Biochemist: The target is an EthD domain-containing protein from unclassified Gemmatimonadota, possibly just one domain of it, and the binder is a 71-residue minibinder.

Target: MPRSFFTLPLTALVVATACTKEAAPPPPAVQWAVIVLYNQPKDTAAFEKYYAEKHVPLFAAHAQEIGVTRAELVKFAVTIDGKAPTLYREADIRFASRDALERGIATPGGVTVLIGAKTN

Starting binder: MSRAERRRFKRALRRAAKKGPPVLTFPLGEENADEPSTNVVDGEEFTLSYRDFQDVLDEMAREDGIVFVER

Here is the predicted structure of the unmutated complex.
């Protein structure tokens, strides 16, 4: 409450020392997500082979150093009319905070694995 | 997010698809879902919330007839 911490003209005395109760614990850090959207590949079987055999293992090898707290990998179903959908897969990569996200994507592993599409 | 901005964003997502996967970042949690974030897609800036983003993805999925499967 602002009144219990007022620092009016006697701010030099605003030492609400020993008797001040902690008003609240610090709020938990806001989790952040990096979302990677994969569009329909030209060769789905080749993409799935590369994704499962190279991409995912590379990500897993760096996940702890990048600081990933959770990763959800989604594959979209095809359309009911048989047309290839625009969106094919989504990766939802979670971090404990904005700072953790920024540190993680700045690592060499993070740049390669999470941001690689933008550097291509 | 206006209807015009939503259309521009969807077009940018589709264009980026041809070059490589777009990457976006958002704060999570219901209390943060309406906080706007600036993201760059296909060289264009978009300021949108996570809720706006989810709505756009849902709209695109319905347009394409996609069924989401979580793994």
């Amino acid at each position: 409450m602002p009144r219990s911490f007022f620092t009016l003209p006697l701010t030099a005395l605003v030492v609400a020392t020993a008797c001040t109760k902690e008003a609240a614990p610090p709020p938990p850090a806001v989790q952040w997500a990096v979302i990677v959207l994969y569009n329909q590949p030209k060769d789905t079987a080749a993409f799935e082979k590369y994704y499962a055999e190279k991409h995912v293992p590379l990500f897993a090898a760096h996940a702890q150093e990048i600081g990933v707290t959770r990763a959800e990998l989604v594959k979209f179903a095809v359309t009911i009319d048989g047309k290839a959908p625009t969106l094919y897969r989504e990766a939802d990569i979670r971090f404990a905070s904005r700072d953790a996200l920024e540190r993680g994507i700045a690592t060499p592993g993070g740049v390669t694995v999470l941001i690689g599409a933008k550097t291509n | 997010m206006s209807r015009a901005e939503r259309r521009r964003f969807k077009r940018a997502l589709r264009r980026a698809a041809k070059k490589g996967p777009p990457v976006l970042t958002f704060p999570l949690g219901e209390e943060n879902a309406d906080e706007p974030s600036t993201n760059v897609v296909d060289g264009e800036e978009f300021t949108l919330s996570y809720r706006d983003f989810q709505d756009v993805l849902d709209e695109m999925a319905r347009e394409d007839g996609i069924v989401f499967v979580e793994r």

Where do they meet?

Structural biologist: Mostly on the target's strands and nearby loops. The binder's first strand pairs with the target backbone at A33, I35 and L37, while its second helix lies against target I35, L37, P85 and T86. Every structure here, and every gain, loss or tie, is a computed estimate rather than a measurement.

Biochemist: Each variant starts from the working design, the best so far. Does D64->K reduce the binder's affinity for the target?

Structural biologist: Yes, predicted affinity falls sharply. Binder D64, in the second helix, rests against target P85 and hydrogen-bonds to T86, including its backbone. Lysine loses those bonds and only grazes the loop, probably because it is long and cannot accept hydrogen bonds.

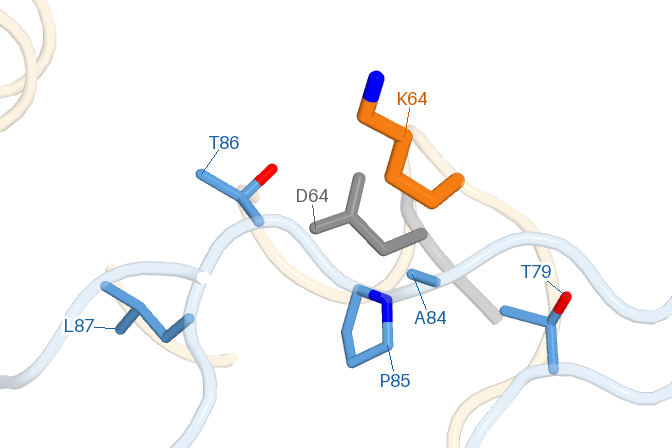
D64->K, with the old side chain gray, the new one orange, and target residues including P85 and T86 blue. Throughout, dashed lines are the polar contacts of just the one model drawn; the discussion ignores those that don't recur across predictions.

Biochemist: Assuming the D64->G variant were built, would it beat the working design?

Structural biologist: Probably not; it is predicted to fall short. The glycine backbone finds a hydrogen bond to target T79, but that apparently cannot replace aspartate's contacts with P85 and T86.

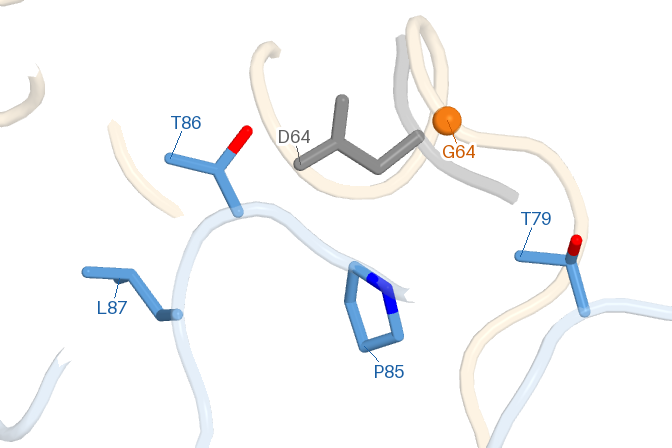
D64->G beside target T79, P85, T86 and L87.

Biochemist: How would you rate N32->D with D64->R?

Structural biologist: Very harmful to predicted binding. Binder loop residue 32 leaves target V30, and arginine, like lysine, loses the bonds to T86. Position 64 is the likelier culprit, though the changes come together.

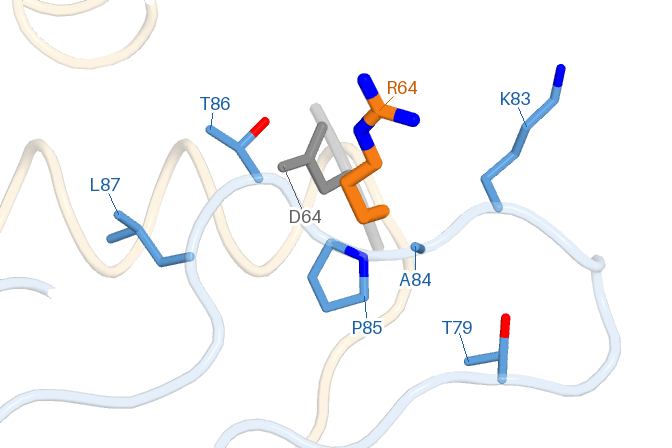
D64->R beside target K83, A84, P85 and T86.

Biochemist: True or false: V23->I would favor binding.

Structural biologist: False; modelled binding is about the same. This first-strand residue trades target V36 and K118 for I115, seemingly an even exchange. The starting binder remains the working design.

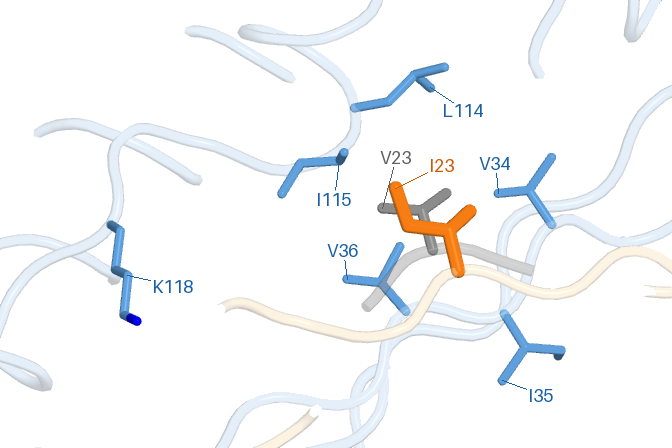
V23->I among target V36, I115 and K118.

Biochemist: Is complex formation favored or disfavored by L28->T?

Structural biologist: Favored, in the prediction. Just past the binder's first strand, threonine keeps leucine's backbone bond to target Q31 and its packing against Q31, W32, A33 and R94. A smaller, polar side chain may suit these partly polar surroundings. Elsewhere, binder V23 gains contact with target I115, binder F26 with target I35, and binder Y50 hydrogen-bonds to target D92. T28 joins the working design.

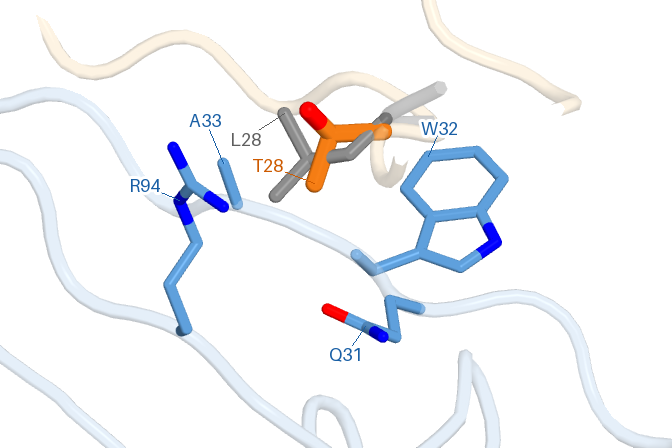
L28->T with target Q31, W32, A33 and R94.

Biochemist: On that background, would V23->I compromise the binder's hold?

Structural biologist: Unlikely; the predicted hold stays much the same. Valine already touches target I115, and the extra carbon finds no new partner. Valine stays.

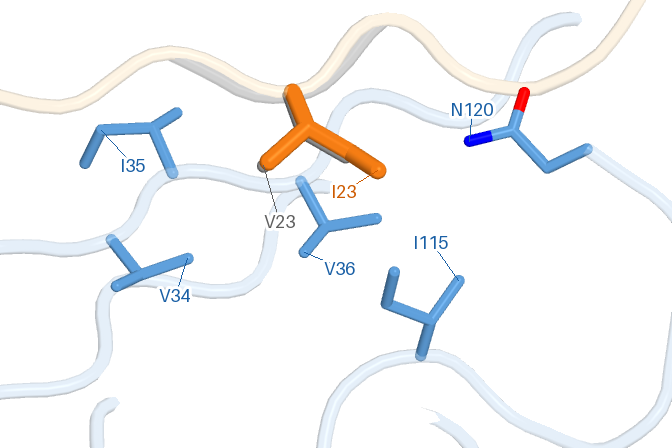
V23->I near target V34, V36 and I115.

Biochemist: Does R71->Y reduce affinity?

Structural biologist: No, computed affinity hardly moves. The binder's last residue only brushes target L73 with either side chain, and arginine is retained.

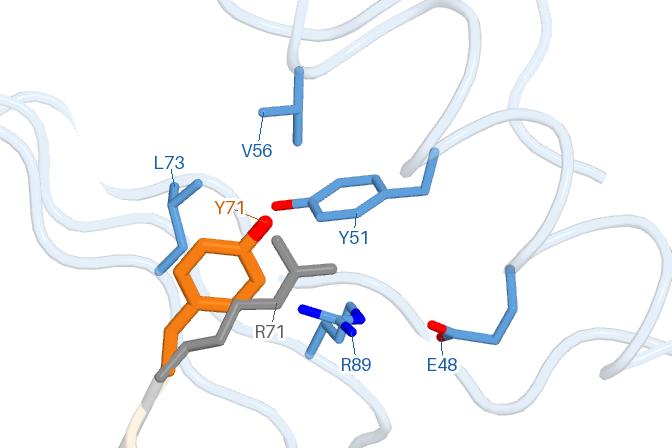
R71->Y with target Y51, L73 and R89.

Biochemist: If built, would a variant with K18->L and N32->E outdo the working design?

Structural biologist: Probably not; they are predicted to be even. Binder K18, in the first helix, only skims target N39, and leucine has no lasting contact. Glutamate at 32 lies against target V30 as asparagine does. Binder T28 gains hydrogen bonds to target Q31 and R94, while binder L57 leaves target E90. Neither change is kept.

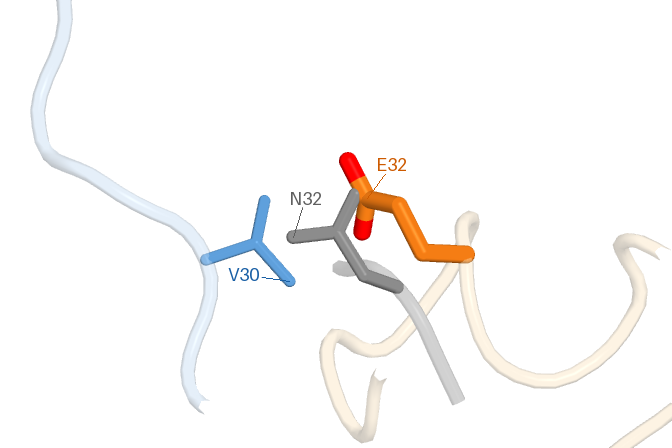
N32->E next to target V30.

Biochemist: Rate I66->F for its effect on binding.

Structural biologist: Neutral, by the prediction. In the loop after the binder's second helix, either hydrophobic side chain covers target F76 and P85. Binder G65 gains bonds to target T79, but some packing is lost elsewhere. Isoleucine stays.

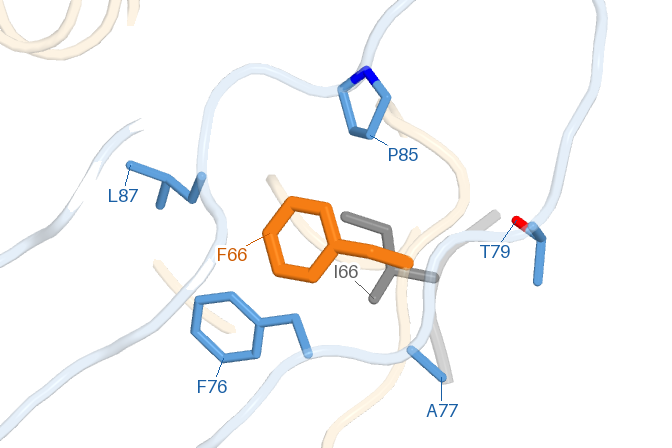
I66->F against target F76 and P85.

Biochemist: True or false: L24->Q with T28->Y would favor binding.

Structural biologist: False; the pair is expected to disfavor it. Binder residue 24, in the first strand, keeps its backbone bond to target I35. Tyrosine at 28 hydrogen-bonds to target R94 but loses A33, and binder Y50 loses its bonds to target D92 and R94. The bulky ring may disturb that polar cluster, though this variant cannot separate the changes.

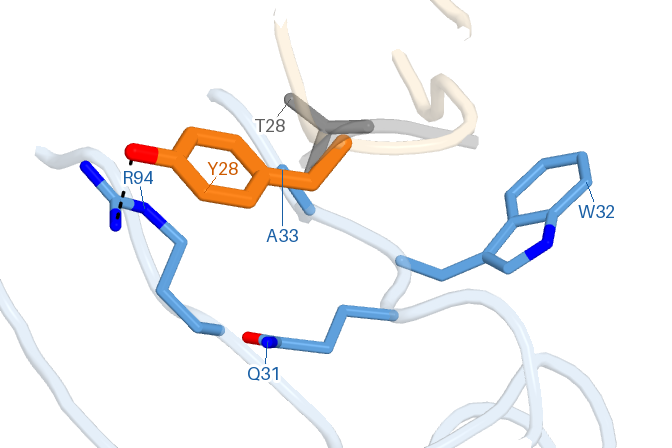
T28->Y with target Q31, W32, A33 and R94.

Biochemist: Does D64->H favor or disfavor the complex?

Structural biologist: It strongly disfavors the modelled complex. Histidine leans on target P85 but gives up the hydrogen bond to T86, and binder I66 loses its own contact with that proline. Packing seems a poor substitute for the bond.

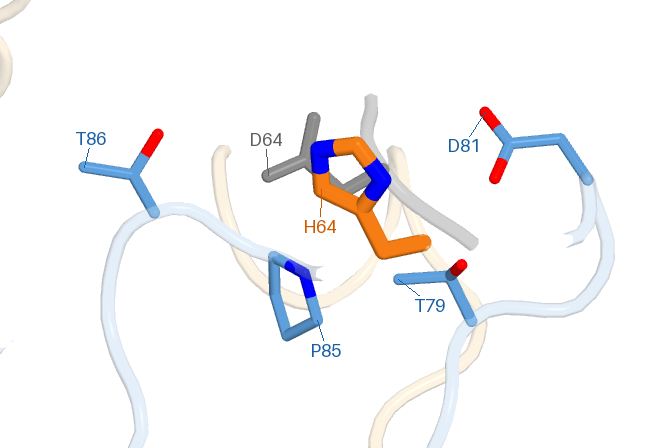
D64->H beside target T79, D81, P85 and T86.

Biochemist: Would S37->V with V67->L compromise the hold?

Structural biologist: Unlikely; the hold is predicted to tighten. Binder V67, in a loop, has no stable target contact, whereas leucine pairs backbones with target V78 and nestles against V78, T79 and I80. Binder residue 37, in the second strand, only grazes target W32 either way. Leucine's longer reach is the more plausible cause, but it is not isolated. Both changes enter the working design.

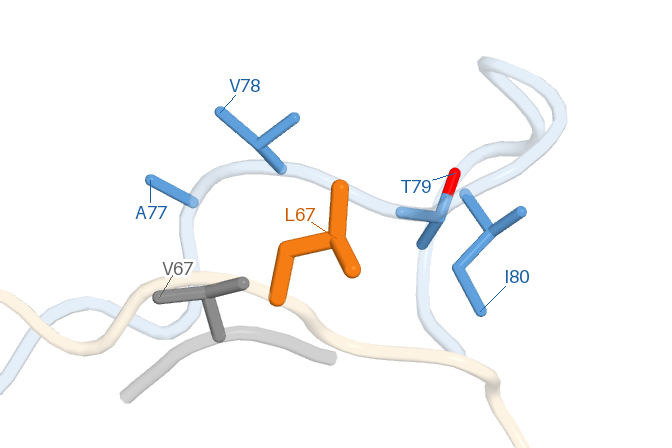
V67->L along target A77, V78, T79 and I80.

Biochemist: Does D64->N reduce affinity?

Structural biologist: Yes, predicted affinity drops. Asparagine is about aspartate's size and still touches target P85, yet the bonds to T86 disappear, as does the backbone bond from binder G65 to target I80. That suggests the charged carboxylate matters as well as the shape.

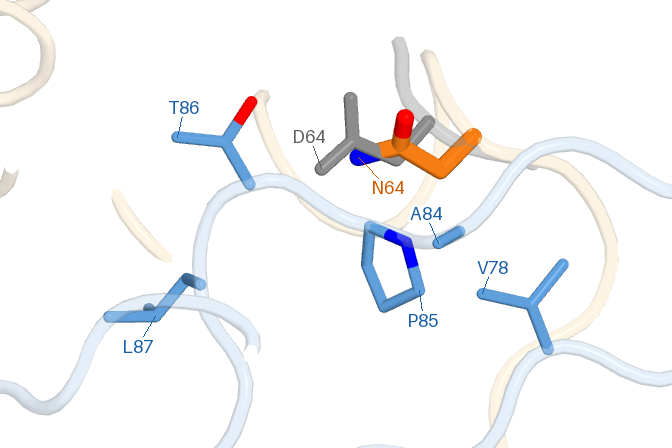
D64->N beside target A84, P85 and T86.

Biochemist: Would a P21->I variant bind better than the working design?

Structural biologist: Probably not; they are expected to tie. Just before the binder's first strand, proline touches target V36 and Y38. Isoleucine keeps only Y38, at no evident cost. Proline stays.

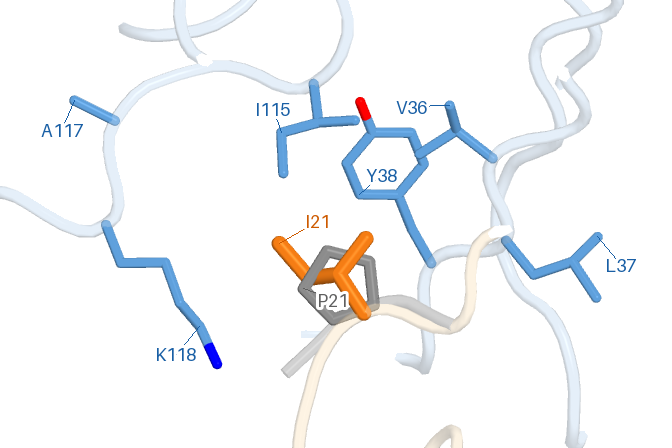
P21->I near target V36, Y38 and K118.

Biochemist: How does P22->I rate?

Structural biologist: Beneficial to predicted binding. Both residues pair backbones with target L37 and pack against it, so the local contacts do not explain the gain. Isoleucine has the backbone NH that proline lacks and generally suits strands, which may help the binder's first strand settle. Farther off, binder R14 and M60 gain contacts with target T86, while some packing against target V36, L37 and N39 goes. I22 is carried forward.

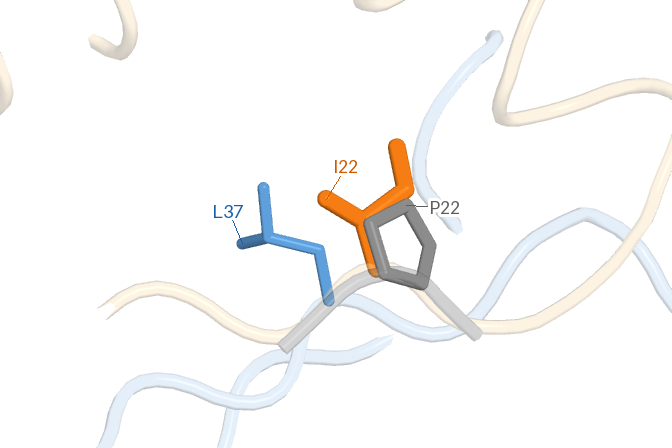
P22->I against target L37.

Biochemist: True or false: K18->L with L24->Q would favor binding.

Structural biologist: False; computed binding is essentially unaffected. Binder residue 18 still scarcely reaches target N39, and residue 24 keeps its backbone bond to target I35. Neither is adopted, but this tolerance of glutamine points toward T28->Y as the trouble in the earlier pair.

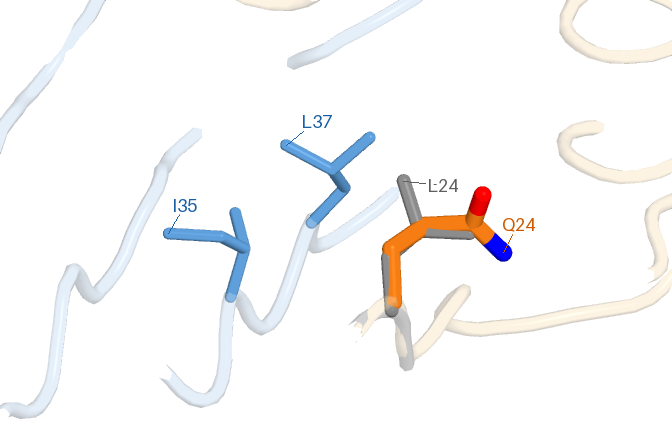
L24->Q near target I35 and L37.

Biochemist: Is complex formation favored or disfavored by P21->E?

Structural biologist: Neither, in the prediction. Glutamate keeps the contact with target Y38 and adds a salt bridge to target K118. Such bridges often yield little, since both charges must shed water, and that may apply here. Proline stays.

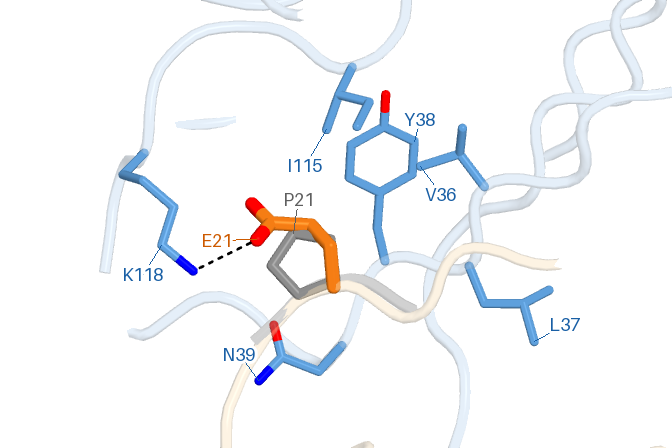
P21->E with target Y38 and K118.

Biochemist: Which design comes out best overall?

Structural biologist: The one carrying P22->I, L28->T, S37->V and V67->L, which is predicted to bind far better than the start, with a confidently modelled interface.

Its sequence: MSRAERRRFKRALRRAAKKGPIVLTFPTGEENADEPVTNVVDGEEFTLSYRDFQDVLDEMAREDGILFVER

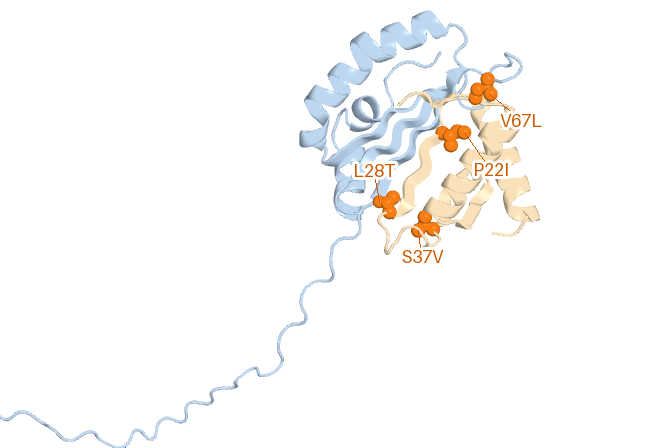
The whole complex, with the target pale blue, the binder pale orange, and side chains that differ from the start as orange spheres.

Biochemist: So what does this target want from a binder?

Structural biologist: The predictions favor backbone pairing along two stretches, backed by hydrophobic packing. Binder residues 22 to 28 run along target Q31 to L37, with isoleucine preferred over proline at 22. Binder residues 65 to 70 follow target K75 to I80, with leucine at 67 favored, at least alongside valine at 37. From the second helix, binder F53 and L57 cover target L37, and binder Y50 hydrogen-bonds to target D92 and R94.

The clearest preference is for aspartate at binder position 64, bonded to target T86. Glycine and asparagine fare worse there, and lysine, histidine and the arginine-bearing variant far worse. At binder position 28, small, polar threonine is favored over leucine, and a bulky aromatic is probably best avoided. Little is expected from enlarging the hydrophobic side chains at binder positions 23 and 66, or from adding a salt bridge at 21.